Shaping a helical minibinder for DsbA

How does a binder cover a surface where nonpolar side chains, histidines and both kinds of charge lie close together? That is the problem posed by this site on the thiol:disulfide interchange protein DsbA from Halarchaeum acidiphilum.

The target sequence: MTVTVFEDYACPHCAHYATEVMPRIVENYTKPGTVRYEHRDFPIPVSEEWSWAGANAARAVQDALDDAAFFEYTHTLFAHQDAYVDAGARGYDYLGTVAADLGADATAVVRAAKGGKYTPYLKAERQTGKDMGVRGTPTVFVNGTATGDPGYDTISAKIDAALSN

The starting binder, 87 residues long: EPLTESDLMSASRTLYMIIESLEEYLPPEERRELLRWVFRRFRRIVRRFFEARKSGASEEARREIRRELEEFIEEFFRRLREYLARQ

Here is the predicted structure of the unmutated complex.
Amino acid sequence: MTVTVFEDYACPHCAHYATEVMPRIVENYTKPGTVRYEHRDFPIPVSEEWSWAGANAARAVQDALDDAAFFEYTHTLFAHQDAYVDAGARGYDYLGTVAADLGADATAVVRAAKGGKYTPYLKAERQTGKDMGVRGTPTVFVNGTATGDPGYDTISAKIDAALSN
Amino acid sequence: EPLTESDLMSASRTLYMIIESLEEYLPPEERRELLRWVFRRFRRIVRRFFEARKSGASEEARREIRRELEEFIEEFFRRLREYLARQ
């Protein structure tokens, strides 16, 4: 069974979800092998620089390293949103520094974030979210059914119900 | 009365829908400035909400956060109307 979340790197509710909810899902369901966890991007259209810059940086890290590095990068970004959201040049420096700490080329990651290297892919991801009924972030699906509420208790109850048939 | 996480999600959905629509009505610079203000204010409200819930804050404290959200939404529409009036 799959748990899918649509997120935006500039969204403050996503910061809470990623730091306070997602780790509990991973510990209780993903590590035991019960649930595959899937991150999908739902950035605001081209008008919010840091939604797209964060998403491009994270996909650059994933492309350069692996999925484990991607999730660690994503968690770090959401835990420290003030370091990059609306932070100008310091924001890009932060995106690169976190990438370098994981072993990625900071210059390449910052170039991808500024240049929108993965923006065609991210636009397709956003459209997928819209087609699935996503209208805000975070939006969580359990086996393709939206939970409505991104709180741990609601998600956990939906997972448990799905397991019981 | 007290603000809920579902209320935050509803506010977020509304804000995203309006922001997506702004591409047609506002010059990019004005849109960018409005978005900066929106994200700064909404981020503060979301943080206050989760801090209050984690600390077990009173219902009165949580009602104050709801009032802050309502005031923010009112100010957002006031600013939006002003931008649109200049078009």

All structures and binding effects here are computed predictions, and none is measured. Each mutant is built from and compared with the template, the best design so far.

What happens with leucine in place of Glu5 on the binder's first helix, plus tyrosine in place of Phe42 and threonine in place of Phe50 on its second?

Prediction: The mutant is predicted to bind far worse. In the template, Glu5 hydrogen-bonds to target His13, Phe42 rests on target Pro12, and Phe50 meets target His13 and His16. The mutant has no reliable bound structure, so the cause is unclear.

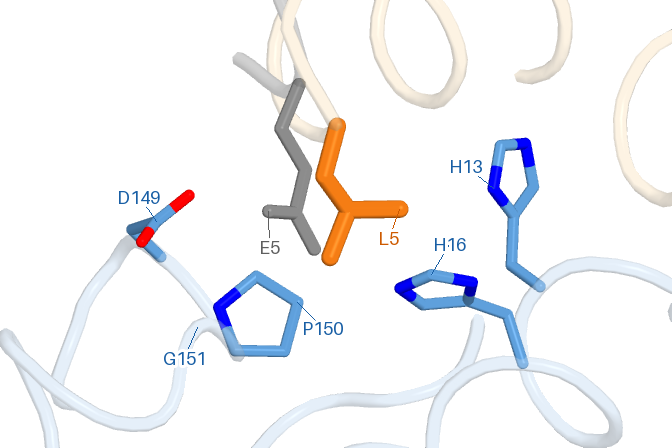
Leucine (orange) in place of Glu5 (gray), with target His13, His16 and Asp149 (blue). Here and below, any dashes link polar atoms that lie close in one sampled model; only those that persist from model to model count as bonds in the text.

What does leucine in place of Glu5 do alone?

Prediction: Predicted affinity falls sharply, again without a dependable pose. Leucine cannot make glutamate's hydrogen bond to target His13, but that need not be why this mutation is so costly.

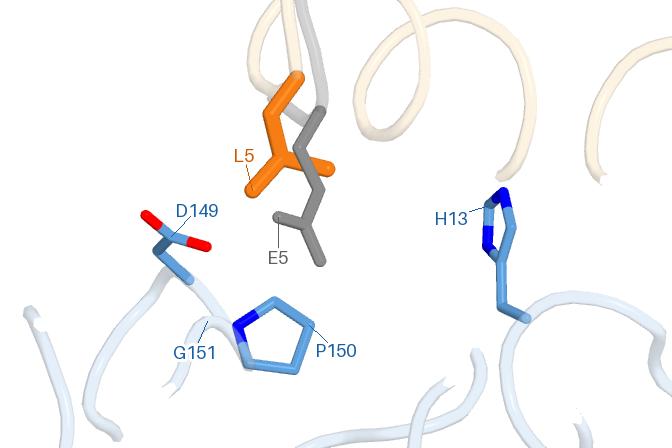
Leucine in place of Glu5, near target His13, Asp149 and Pro150.

How about tyrosine in place of Glu5, threonine in place of Met9 and lysine in place of Arg40?

Prediction: This mutant is predicted to bind worse. Tyr5 keeps the hydrogen bond to target His13 and adds packing. However, Thr9 gives up methionine's contacts with target Thr137 and Pro138, and Lys40 drops the salt bridge to target Asp86. No single mutation can be blamed.

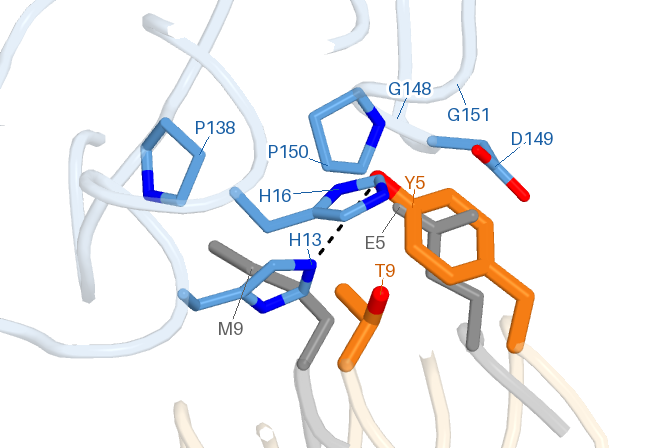
Tyrosine in place of Glu5 and threonine in place of Met9, with target His13, Pro138 and Pro150.

What follows from aspartate in place of Glu5, glutamine in place of Arg43 and proline in place of Phe50?

Prediction: Predicted affinity falls steeply, and the binder cannot be placed with confidence. Glutamine lacks the charge for Arg43's salt bridge to target Asp82, and proline may distort the second helix where it faces the target's histidines.

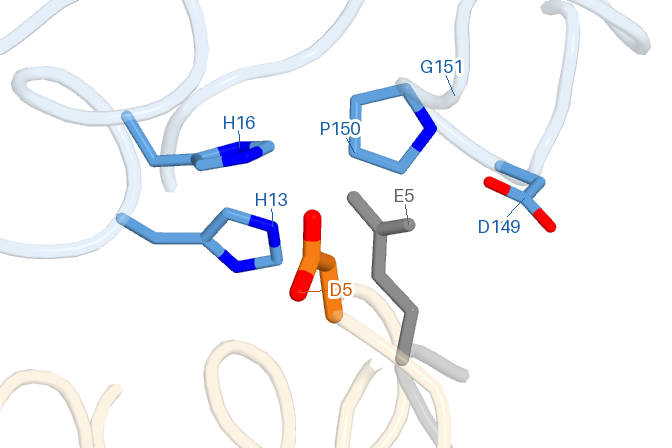
Aspartate in place of Glu5, laid onto the template's pose near target His13 and Asp149.

What of lysine in place of Ser6, isoleucine in place of Val46 and tyrosine in place of Phe50?

Prediction: Predicted affinity holds about level, and the template stays. Binder position 6 makes no lasting contact either way. Ile46 adds target His13 to its Pro12 contact, and Tyr50 hydrogen-bonds to that histidine as binder Glu5 lets go. Gains and losses may cancel.

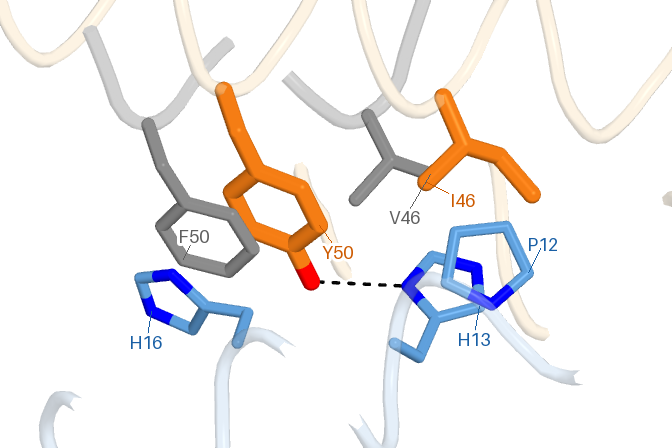
Tyrosine in place of Phe50 and isoleucine in place of Val46, with target Pro12, His13 and His16.

What if tyrosine in place of Phe50 comes with glutamate in place of Arg13 and phenylalanine in place of Arg43?

Prediction: Predicted affinity rises, and this mutant becomes the template. Phe43 trades the salt bridge to target Asp82 for packing across target Ala10, Cys11 and Pro12. Glu13, on the first helix, still lies against target Arg135, now with a complementary charge. Tyr50 again bonds to target His13 while binder Glu5 withdraws, so Glu5's hydrogen bond appears dispensable. Both nonpolar packing and charge matching may contribute.

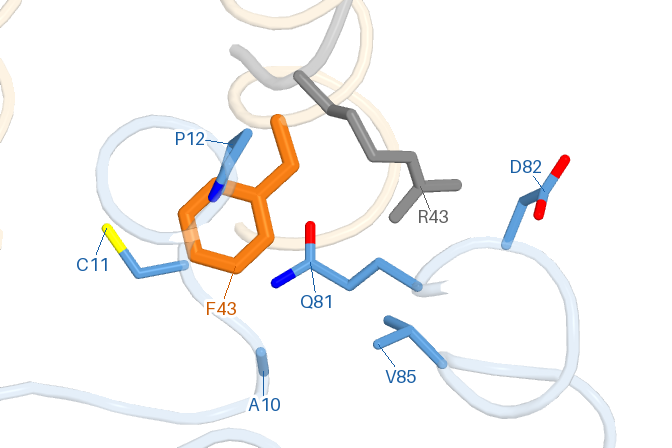
Phenylalanine in place of Arg43, with target Ala10, Cys11, Pro12 and Asp82.

How does the second helix respond to proline in place of Arg40?

Prediction: The mutant is predicted to bind about as well, and is not kept. The salt bridge to target Asp86 dwindles to a glancing contact, suggesting that this template depends little on it.

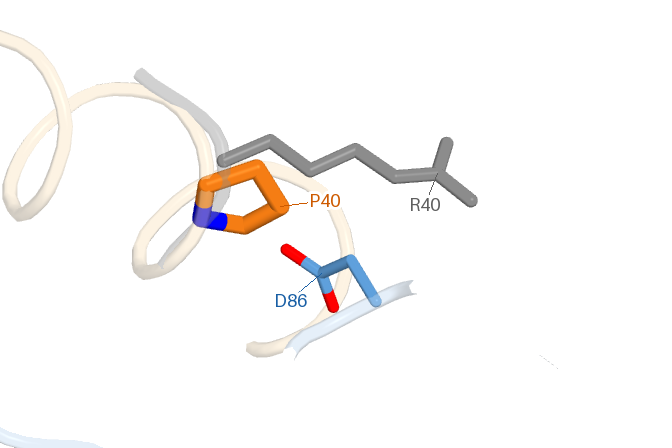
Proline in place of Arg40, beside target Asp86.

What comes of tyrosine in place of Leu8, leucine in place of Glu23 and isoleucine in place of Phe43?

Prediction: There is a large fall in predicted affinity, with no trustworthy pose. In the template, Leu8 grazes target His13, Glu23 meets target Val46, and Phe43 covers target Ala10 through Pro12. Branched isoleucine may fit that patch poorly, but its effect is not isolated.

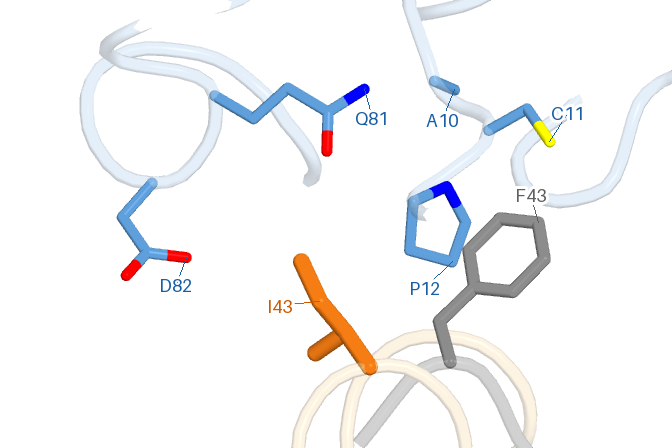
Isoleucine in place of Phe43, with target Ala10, Cys11 and Pro12.

And alanine in place of the binder's Val46?

Prediction: Predicted affinity falls sharply. Valine touches target Pro12 and His13, whereas alanine reaches only the proline. Valine's two extra methyl groups probably fill space that new contacts from binder Leu8 and Tyr50 cannot make up for.

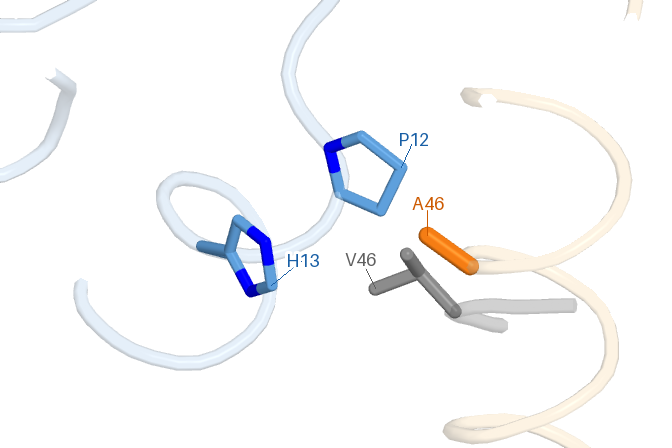
Alanine in place of Val46, with target Pro12 and His13.

What happens with histidine in place of Met9, glycine in place of Tyr16 and asparagine in place of Phe39?

Prediction: The combination is predicted to bind worse. His9 keeps target His13 but loses target Pro150. Both aromatic rings that covered target Ile44 are gone, although Asn39 hydrogen-bonds to the backbone of target Val46. The lost packing plausibly outweighs that bond.

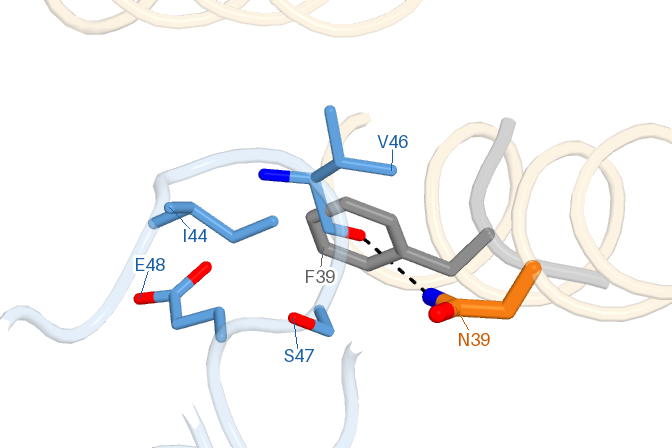
Asparagine in place of Phe39, with target Ile44, Val46, Ser47 and Glu48.

How does the first helix fare with phenylalanine in place of Leu8, alanine in place of Met9 and aspartate in place of Tyr16?

Prediction: Predicted affinity falls a long way, and no convincing complex emerges. Alanine lacks methionine's reach toward target His13 and Pro150, and aspartate would put charge where tyrosine covered nonpolar target Ile44. Either could contribute, as could the bulkier Phe8.

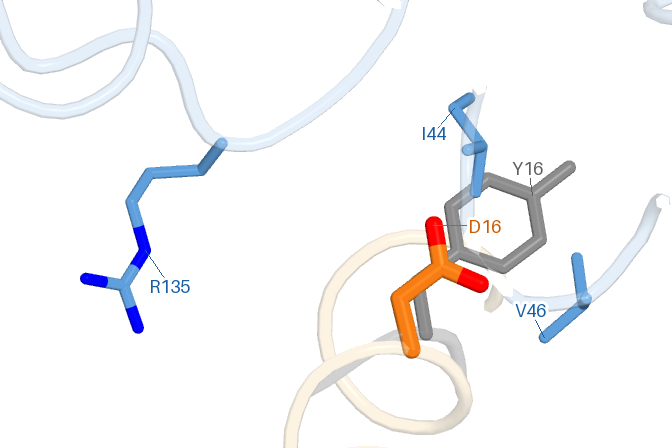
Aspartate in place of Tyr16, with target Ile44, Val46 and Arg135.

What about valine in place of Met9, by itself?

Prediction: The mutant is predicted to bind much worse. Methionine spans target His13 and Pro150, while valine touches only the histidine. Farther away, binder Glu20 loses its salt bridge to target Lys130, so the short, branched side chain may alter how the helix sits.

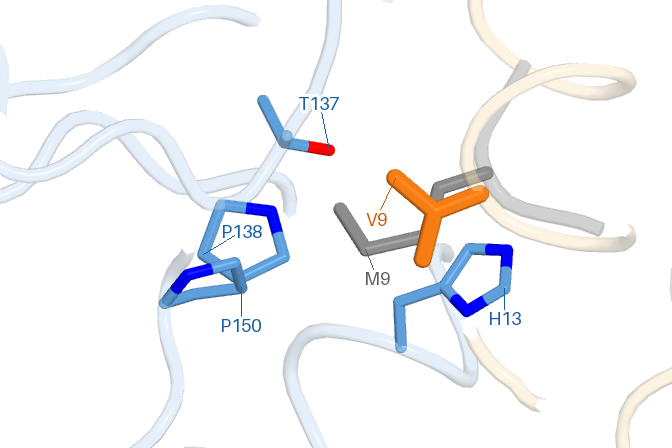
Valine in place of Met9, with target His13, Thr137, Pro138 and Pro150.

What does lysine in place of Phe39 do on the second helix?

Prediction: It is predicted to bind better, giving a new template. Phenylalanine lay against target Ile44, Ser47 and Glu48. Lysine runs along target Val46 and Ser47 and takes over the salt bridge to target Asp86 from binder Arg40. A hydrocarbon stem with a positive tip seems to suit this acidic edge. Binder Glu13 also gains a salt bridge to target Arg135.

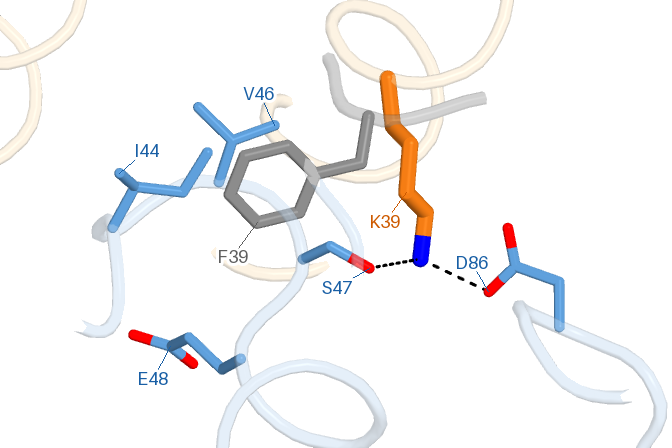
Lysine in place of Phe39, with target Val46, Ser47, Glu48 and Asp86.

What results from tyrosine in place of Glu5, alanine in place of Ser12 and glutamine in place of Arg47?

Prediction: Predicted affinity falls steeply, and the binder sits differently. Ala12 loses serine's hydrogen bond to target His13, Tyr5 forms one to that histidine, and Gln47 loses a faint contact with target Pro12. The exchange of histidine partners may be linked to the shift.

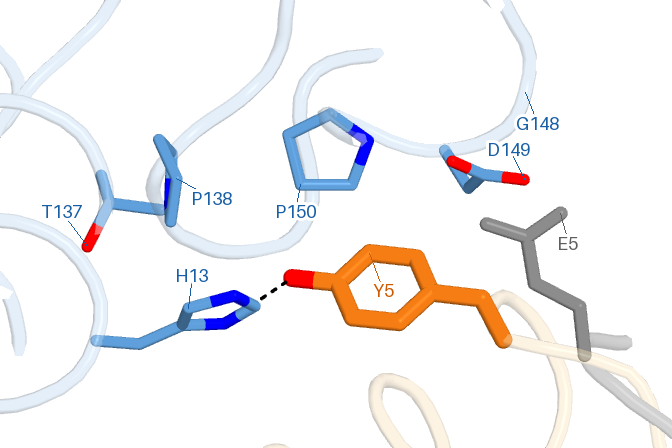
Tyrosine in place of Glu5, with the template laid onto the new pose near target His13, Asp149 and Pro150.

How about glutamine in place of Ile19, methionine in place of Phe43 and valine in place of Arg47?

Prediction: This mutant is predicted to bind far worse. Gln19 stays on target Pro45 and adds a hydrogen bond to the backbone of target Val46, while binder position 47 still only brushes target Pro12. Phe43 in this template spans target Pro12, Ile44 and Val46, but methionine retains only the proline. That loss may matter, as may the broken salt bridge between binder Glu13 and target Arg135.

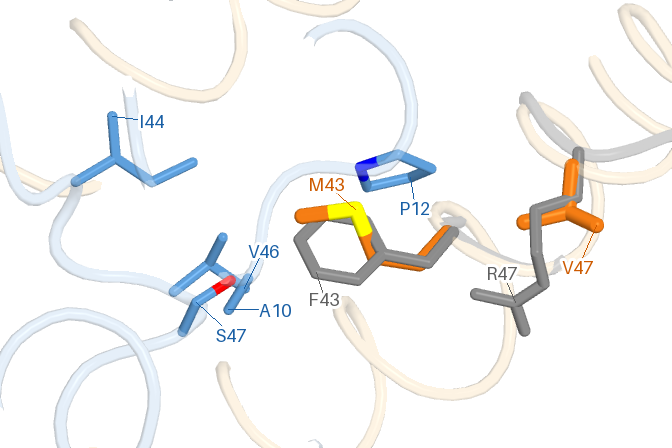
Methionine in place of Phe43 and valine in place of Arg47, with target Pro12, Ile44 and Val46.

What does glutamate in place of Met17 do on the first helix?

Prediction: Predicted affinity is essentially unchanged, and the template stays. Methionine had no steady partner, whereas glutamate forms a salt bridge with target Arg135. The contacts do not explain why this brings no gain.

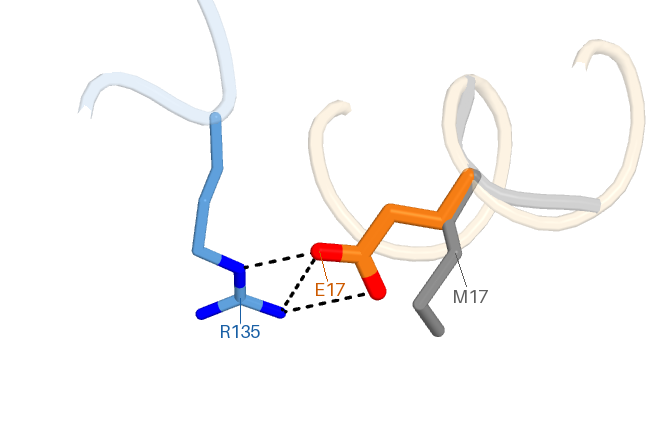
Glutamate in place of Met17, beside target Arg135.

The best design carries glutamate in place of Arg13, lysine in place of Phe39, phenylalanine in place of Arg43 and tyrosine in place of Phe50. It is predicted to bind far better than the start, with a confidently modelled interface.

Its sequence: EPLTESDLMSASETLYMIIESLEEYLPPEERRELLRWVKRRFFRIVRRFYEARKSGASEEARREIRRELEEFIEEFFRRLREYLARQ

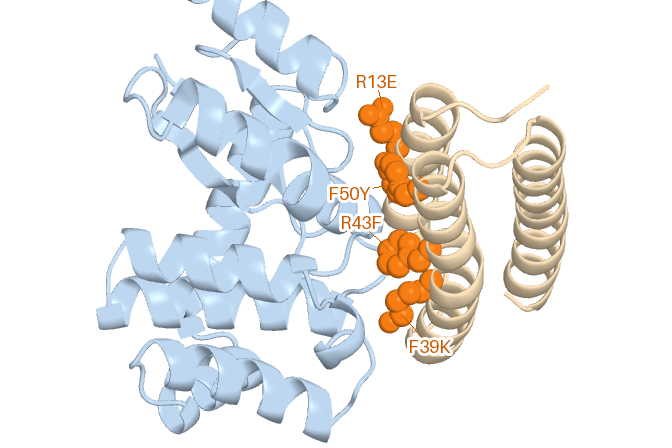
The final complex, with the target pale blue, the binder pale orange and the mutated side chains as orange spheres.

The predictions favor a binder that surrounds target Pro12 and His13. On the binder, that means methionine's long side chain at 9, at least valine's bulk at 46, an aromatic ring at 43, and hydroxyl groups from Ser12 and Tyr50. Binder Tyr16 covers the target's nonpolar stretch from Ile44 to Val46. Around this core they favor matched charges, with binder Lys39 facing target Asp86 and binder Glu13 facing target Arg135. Single mutations support the choices at 9, 39 and 46, while the others rest on combined mutations and contacts.

The predictions disfavor valine at binder position 9, alanine at 46, leucine at 5, and combinations that strip the rings from 16 or 43. They also give no assurance that one more salt bridge or hydrogen bond will help, especially when packing is lost along the way.